# Side-chain changes in a nanobody against GTP cyclohydrolase 1

The starting design is a 121-residue nanobody modelled against a patch of strand and helix on GTP cyclohydrolase 1 from Pseudoclavibacter.

Target sequence: MVDQVAAQQAVRSFLIAVGLDPDDDVLRDTPARVAKAATELFAGVSADPAVLFEKTIVAQSHDLVAMTGITVRSLCAHHLLPMYGTASIAYLPDERIVGLSTLPHLVDLLASRPQVQETLTAQIADALMTGIDARGVLVTLRLHQDCVSARGARQQEAESVTVAARGELREPAGQTQALAALSDLSTKGRRREV

Starting nanobody: QVQLVESGGGLVQAGGSLRLSCAASGFTHSIVYVWWYRQAPGKEREWVAAISVADGKTWYADSVKGRFTISRDNAKNTVYLQMNSLKPEDTAVYYCNVLAEISDGDYLMYWGQGTQVTVSA

Co-folded model of the target and the binder:
Amino acid sequence: MVDQVAAQQAVRSFLIAVGLDPDDDVLRDTPARVAKAATELFAGVSADPAVLFEKTIVAQSHDLVAMTGITVRSLCAHHLLPMYGTASIAYLPDERIVGLSTLPHLVDLLASRPQVQETLTAQIADALMTGIDARGVLVTLRLHQDCVSARGARQQEAESVTVAARGELREPAGQTQALAALSDLSTKGRRREV
Amino acid sequence: QVQLVESGGGLVQAGGSLRLSCAASGFTHSIVYVWWYRQAPGKEREWVAAISVADGKTWYADSVKGRFTISRDNAKNTVYLQMNSLKPEDTAVYYCNVLAEISDGDYLMYWGQGTQVTVSA
């Protein structure tokens, strides 16, 4: 739960510390606007992903399940700057699968907090692995990070792709199958004009 | 700076051969898996071949089995795709895709910029 009064006061103090006048017409509403935005950006801080797996569906097949194009919007834990892009998730169900909205909700819950991209990728994979006792999980994140003074931020778009693989999808054959399936689904945004 | 550079594409007549290379440089983590993908105009990107660095095992899409061979030169940190008996339907941009291991089960993924292969009838 964000304390909006305290957050607003902290933002005002920050503006002063960096040499700005928070009573200037341009900045006067900025502390309140930042405090309000924090309710969305930090919505996941106290949330437990286990609640997303309370209602699961009995699997009718053990075939790989895959979803791509899941929006990721987060903050880099290093500087609290935007970190955003897409997630792709593949899993091998045992007895249970999740509904269509569960995977995007899981990603959003874990992303709505300060994050390190590699950690976010692993947390999504581990939560799904545990939540449905999956035989295997593979998660990819493709993120652009604005937080980059040490990584060549002044160059082009800086995207990093991280992968977390668990269970049967750690094995080379399983990884090839999962990554191929996700690549087949992932045509939006990569389609070239001819 | 991490780089993947594909090369070896070009124009070739049906029945001919090409050898693609994917040269990796600047990696601080060990490369563990390498894939080739291709994308023809107006089509979805499709997987072609894969190699596991640790044990050298290879996998191929059915459409290329027996015609394509993926291999690796560890000394040069380079992966090759030998493409024989080329057909017009092999026309595509070919991409190299690499996983480098951060820790057990966690990886960084890299894509090359692609190299054009055009097979004329």
């Amino acid at each position: 739960m964000v304390d909006q009064v305290a957050a607003q006061q902290a933002v005002r103090s920050f503006l002063i510390a960096v040499g700005l006048d928070p009573d200037d017409d341009v900045l006067r509403d900025t502390p309140a606007r930042v405090a309000k935005a924090a309710t969305e950006l930090f919505a996941g801080v106290s949330a437990d992903p286990a609640v997303l797996f309370e209602k699961t569906i009995v699997a009718q097949s053990h075939d790989l399940v895959a979803m791509t194009g899941i929006t990721v919007r987060s903050l880099c834990a290093h500087h609290l700057l935007p970190m955003y892009g897409t997630a792709s998730i593949a899993y091998l169900p045992d007895e249970r699968i999740v509904g269509l909205s569960t995977l995007p909700h899981l990603v959003d819950l874990l992303a709505s907090r300060p994050q390190v991209q590699e950690t976010l990728t692993a947390q999504i994979a581990d939560a799904l692995m545990t939540g449905i006792d999956a035989r295997g999980v593979l998660v990819t994140l493709r993120l652009h990070q604005d937080c980059v003074s040490a990584r060549g931020a002044r160059q082009q778009e800086a995207e990093s792709v991280t992968v977390a693989a668990r269970g049967e999808l750690r094995e080379p054959a399983g990884q090839t199958q999962a990554l191929a399936a996700l690549s087949d689904l992932s045509t939006k945004g990569r389609r070239r004009e001819v | 700076q991490v780089q993947l550079v594909e090369s070896g594409g070009g124009l070739v007549q049906a029945g001919g051969s090409l050898r693609l290379s994917c040269a990796a440089s600047g990696f601080t983590h060990s490369i563990v898996y390498v894939w080739w993908y291709r994308q023809a105009p107006g089509k979805e990107r499709e997987w072609v071949a894969a190699i596991s660095v640790a044990d050298g095992k290879t996998w191929y899409a059915d459409s290329v089995k027996g015609r394509f061979t993926i291999s690796r030169d560890n000394a040069k940190n380079t992966v090759y795709l030998q493409m024989n008996s080329l057909k017009p339907e092999d026309t595509a941009v070919y991409y190299c895709n690499v996983l480098a291991e951060i820790s057990d089960g966690d990886y960084l993924m890299y894509w090359g910029q692609g190299t054009q292969v055009t097979v004329s009838a």

Numbering is sequential along each chain, with no antibody scheme. The nanobody's CDR3 runs alongside a target strand, where G105, Y107 and M109 pair their backbones with target A165, V163 and V161. Nearby, its D104 and D106 form salt bridges with target R170 and R166. Binder Y33, W35, Y37, W47 and W59 cover the target's helical surface from P172 to S183.

All structures here are predicted, and every statement about binding comes from scoring their interfaces, not from measurement. Each mutant is compared with the template, meaning the best design so far.

## Y107->T

With Y107->T in CDR3, the nanobody is predicted to bind far more weakly. Besides its backbone pairing, the tyrosine lies against target V163 and Q175 and hydrogen-bonds to Q175. The mutant has no reliable pose, but threonine is probably too short to bridge strand and helix this way.

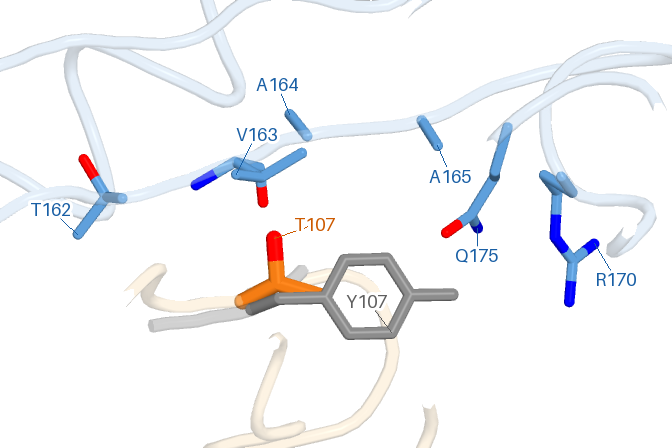
Y107->T laid onto the template's pose near target V163 and Q175, with the old side chain gray, the new one orange and target residues blue. The close-ups each come from a single predicted structure, whose polar contacts are dashed; the text counts only contacts that most of the models share.

## D106->F

Predicted binding is also much weaker for D106->F, in the same loop. Phenylalanine cannot replace the salt bridge to target R166, and the complex can no longer be modelled with confidence. Lost polarity, added bulk or both could be responsible.

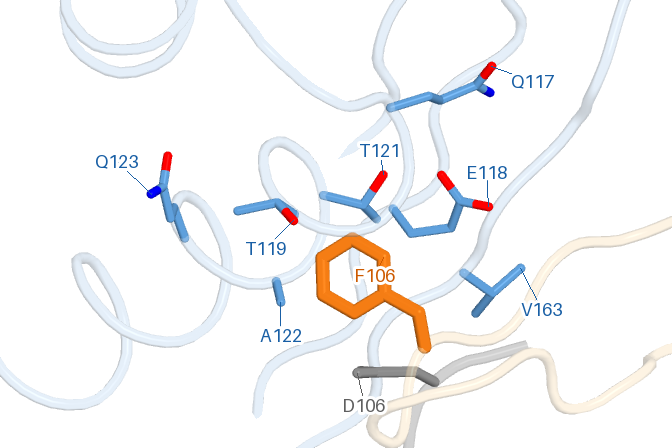
D106->F overlaid on the template's pose, with target E118, A122 and V163.

## D106->N

The D106->N mutant is predicted to bind more tightly and becomes the template. The salt bridge to target R166 turns into a hydrogen bond, and binder W35 gains contact with target Q175. Asparagine keeps aspartate's size and polarity, so the charge seems dispensable. The contacts don't establish why the neutral version does better.

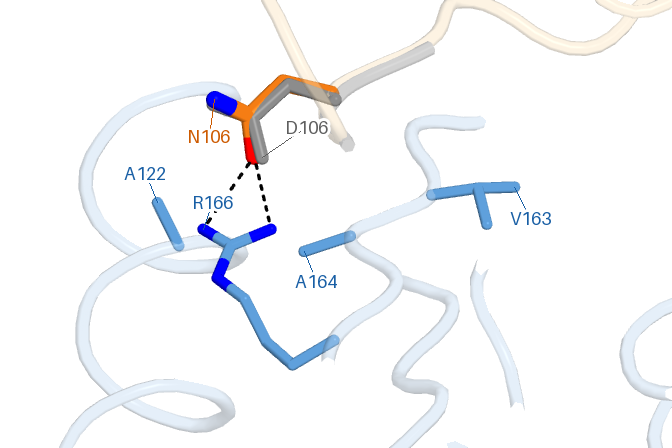
D106->N with target R166, A122, V163 and A164.

## Y107->R

Putting in Y107->R gives far weaker predicted binding. No trustworthy pose emerges. Arginine is long and can donate hydrogen bonds, but it probably substitutes poorly for an aromatic ring against target V163.

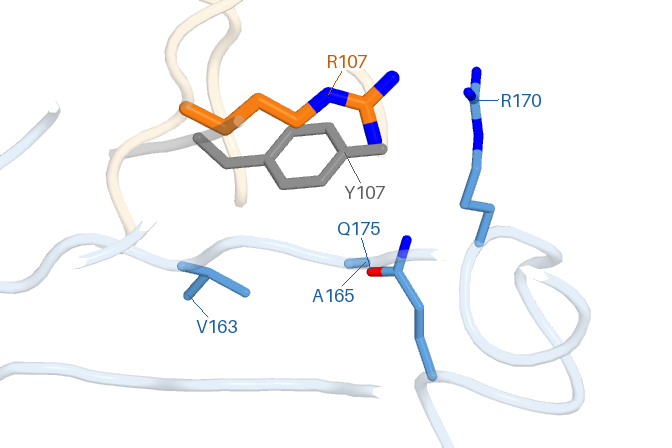
Y107->R superimposed on the template's pose, near target V163, R170 and Q175.

## S52->D

In CDR2, S52->D leaves predicted binding about the same, so serine stays. Both side chains only graze target P172, which offers the new carboxylate no partner.

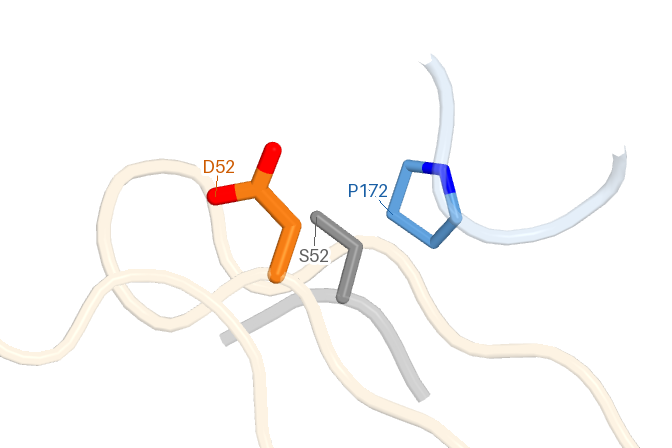
S52->D beside target P172.

## Y33->L

Tighter binding is predicted for Y33->L in CDR1, and this change joins N106 in the template. Tyrosine rests against target P172 and Q175, whereas leucine only brushes Q175, T176 and L179.

The binder's other contacts rearrange. W47 gains target A180, S52 settles against P172 and W59 reaches T176, while W35 gives up Q175 and T176, including a hydrogen bond to the latter. The smaller side chain may let its neighbours sit better on the helix.

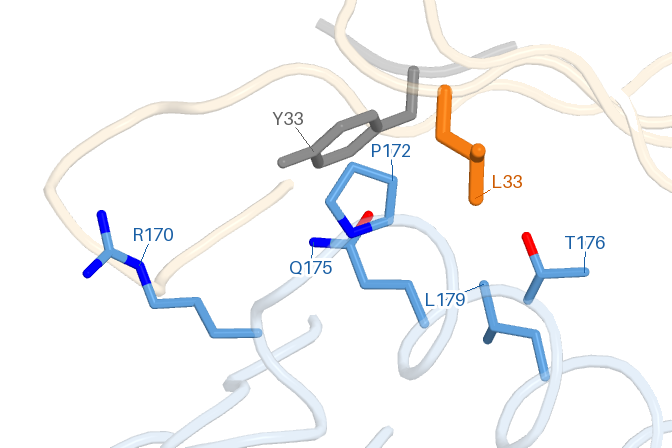
Y33->L with target P172, Q175, T176 and L179.

## G105->Y

Back in CDR3, G105->Y is predicted to bind much more weakly. The backbone hydrogen bonds to target A165 and R166 survive, and the ring adds contact with A165 and R170, but binder D104 loses its salt bridge to R170. The ring may crowd that interaction out, or the loop may need glycine's backbone freedom.

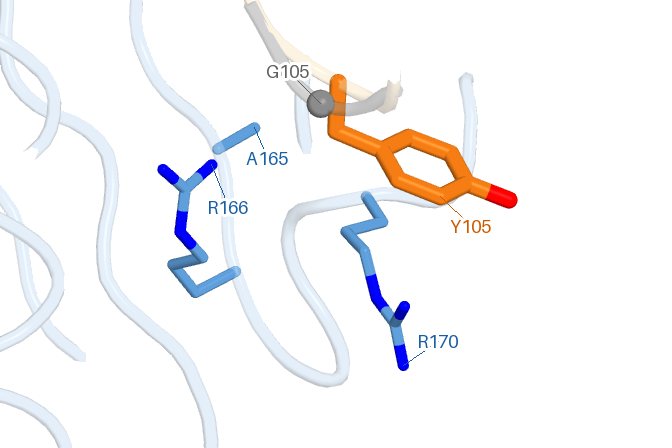
G105->Y with target A165, R166 and R170.

## N106->G

A large drop in predicted binding follows N106->G. Glycine has no side chain to hydrogen-bond with target R166, and the pose becomes uncertain. Together with the other variants here, this suggests that position 106 needs a compact polar group.

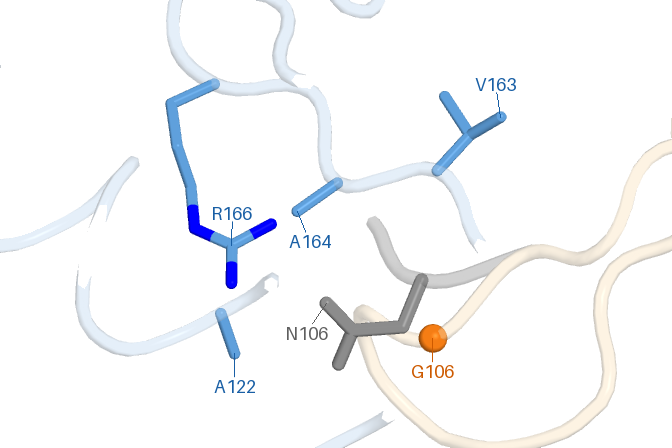
N106->G placed on the template's pose, near target R166 and A164.

## D104->E

Lengthening the CDR3 acid with D104->E makes little difference to predicted binding, and aspartate is retained. Glutamate keeps the salt bridge to target R170 and also lies against that residue, while framework E44 picks up target S186. Neither addition brings a clear benefit.

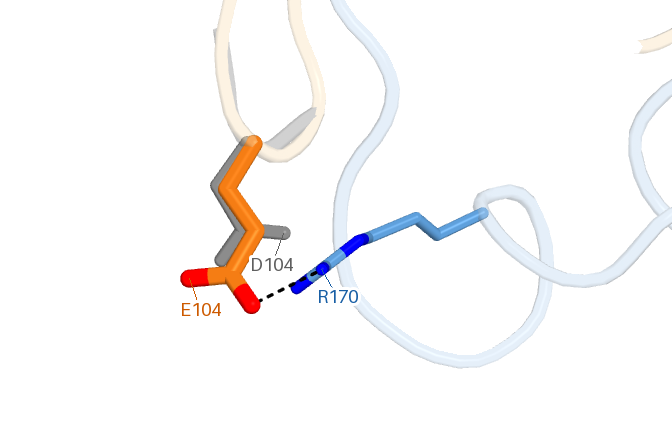
D104->E next to target R170.

## Y107->R on the L33 template

Repeated with L33 present, Y107->R is again predicted to bind far more weakly. This time there is a pose to inspect. Arginine keeps the backbone pairing with target V163 and a hydrogen bond to Q175, and adds one to the backbone of R170.

However, tyrosine's side-chain contact with V163 is gone, and the new positive charge sits close to that of R170. Binder M109 also loses V163, and L99 moves from target L179 to Q175. Poorer hydrophobic packing and charge repulsion plausibly outweigh the hydrogen bonding.

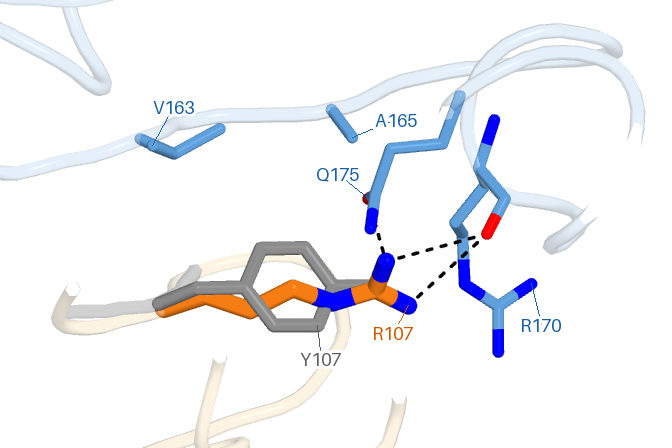
Y107->R among target V163, A165, R170 and Q175.

## D104->S

Predicted binding is essentially unchanged by D104->S, which is not carried forward. A hydrogen bond to target R170 replaces the salt bridge. With aspartate, glutamate and serine performing alike, a polar contact appears sufficient here.

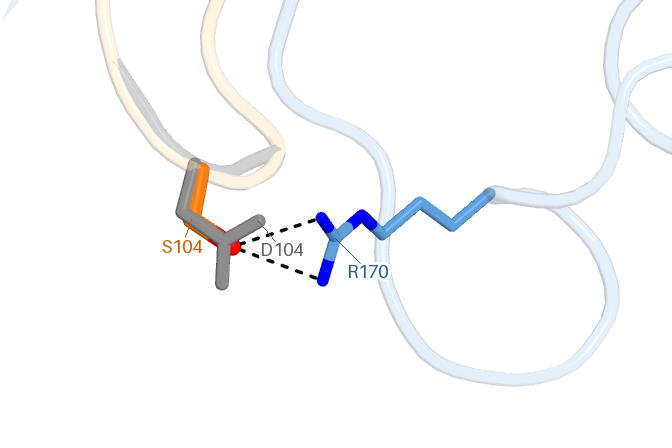
D104->S next to target R170.

## Y107->P

The Y107->P mutant is expected to bind much more weakly, and its placement on the target is unreliable. Proline lacks both the backbone NH used in strand pairing and the reach to target Q175. Like threonine and arginine, it also gives up the aromatic ring that lies against V163.

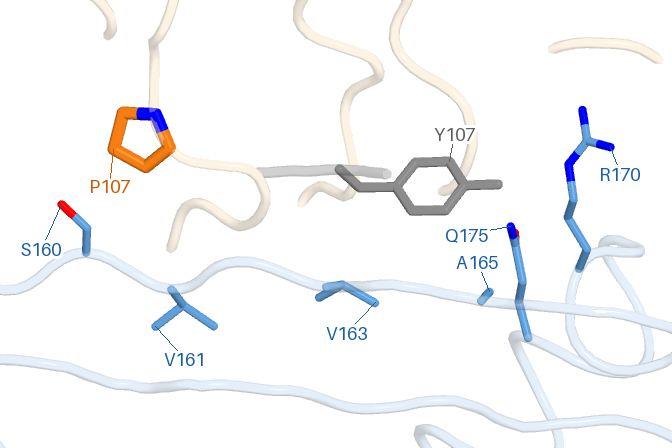
Y107->P mapped onto the template's pose, near target V163 and Q175.

## M109->L

With M109->L in CDR3, predicted binding holds about level, and methionine remains. Leucine preserves the backbone hydrogen bond to target V161 and the side-chain contacts with V161 and V163. These valines seem to accept either medium-sized hydrophobic residue.

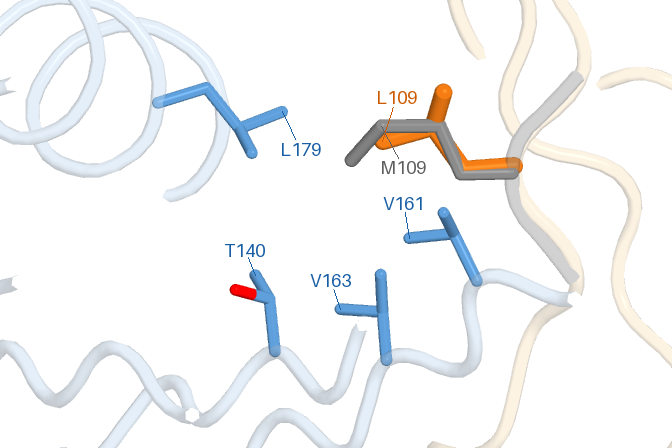
M109->L with target V161, V163 and L179.

## S52->R

For S52->R in CDR2, the prediction is far weaker binding. Arginine still touches target P172, but the nanobody shifts, with W47 losing target A180 and W59 losing A173 and T176. Since the smaller aspartate was tolerated on an earlier template, bulk is a likely cause, though positive charge may contribute.

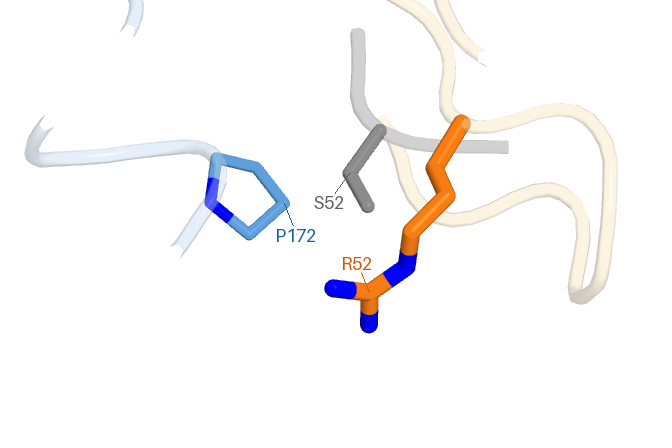
S52->R beside target P172.

## L33->S

Shrinking the CDR1 residue with L33->S is predicted to weaken binding, so leucine stays. Serine makes no consistent target contact. Binder W35 regains target T176, but W47 loses T176, S52 loses P172 and L99 loses L179. Leucine's light touch may therefore help seat the surrounding side chains.

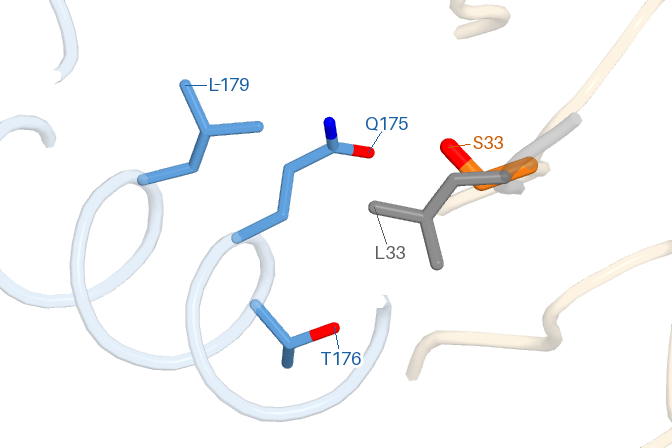
L33->S with target Q175, T176 and L179.

## The final design and what the target favors

The best design combines D106->N and Y33->L and is predicted to bind far more tightly than the start, with a confidently modelled interface.

Final nanobody: QVQLVESGGGLVQAGGSLRLSCAASGFTHSIVLVWWYRQAPGKEREWVAAISVADGKTWYADSVKGRFTISRDNAKNTVYLQMNSLKPEDTAVYYCNVLAEISDGNYLMYWGQGTQVTVSA

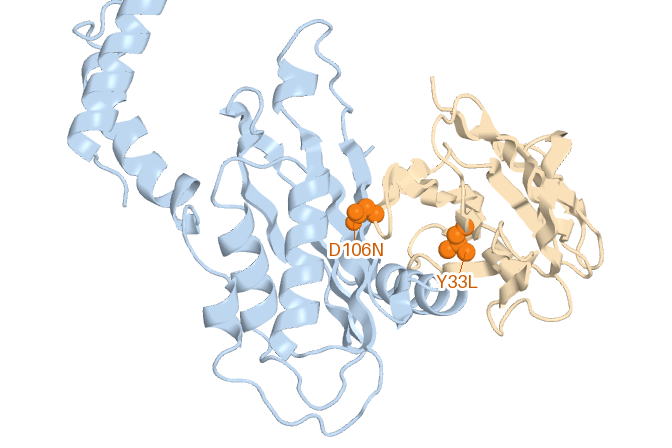
The final complex, with the target pale blue, the nanobody pale orange and the changed side chains L33 and N106 as orange spheres.

The predictions favor a CDR3 whose backbone pairs with the target strand at V161, V163 and A165. Within that loop, they prefer tyrosine at 107 to span target V163 and Q175, glycine over tyrosine at 105, and a compact polar residue at 106 facing R166, with asparagine the best tested. Position 104 accepts acidic or small polar partners for target R170, and 109 takes methionine or leucine.

Against the helix, they favor a medium hydrophobic residue at binder position 33 and a small one, serine or aspartate, at 52. Binder W35, W47, W59 and L99 supply much of the contact there, though none was varied. The changes to avoid are extra bulk at 52 or 105, phenylalanine or glycine at 106, serine at 33, and loss of the ring at 107, including a swap that puts positive charge beside target R170.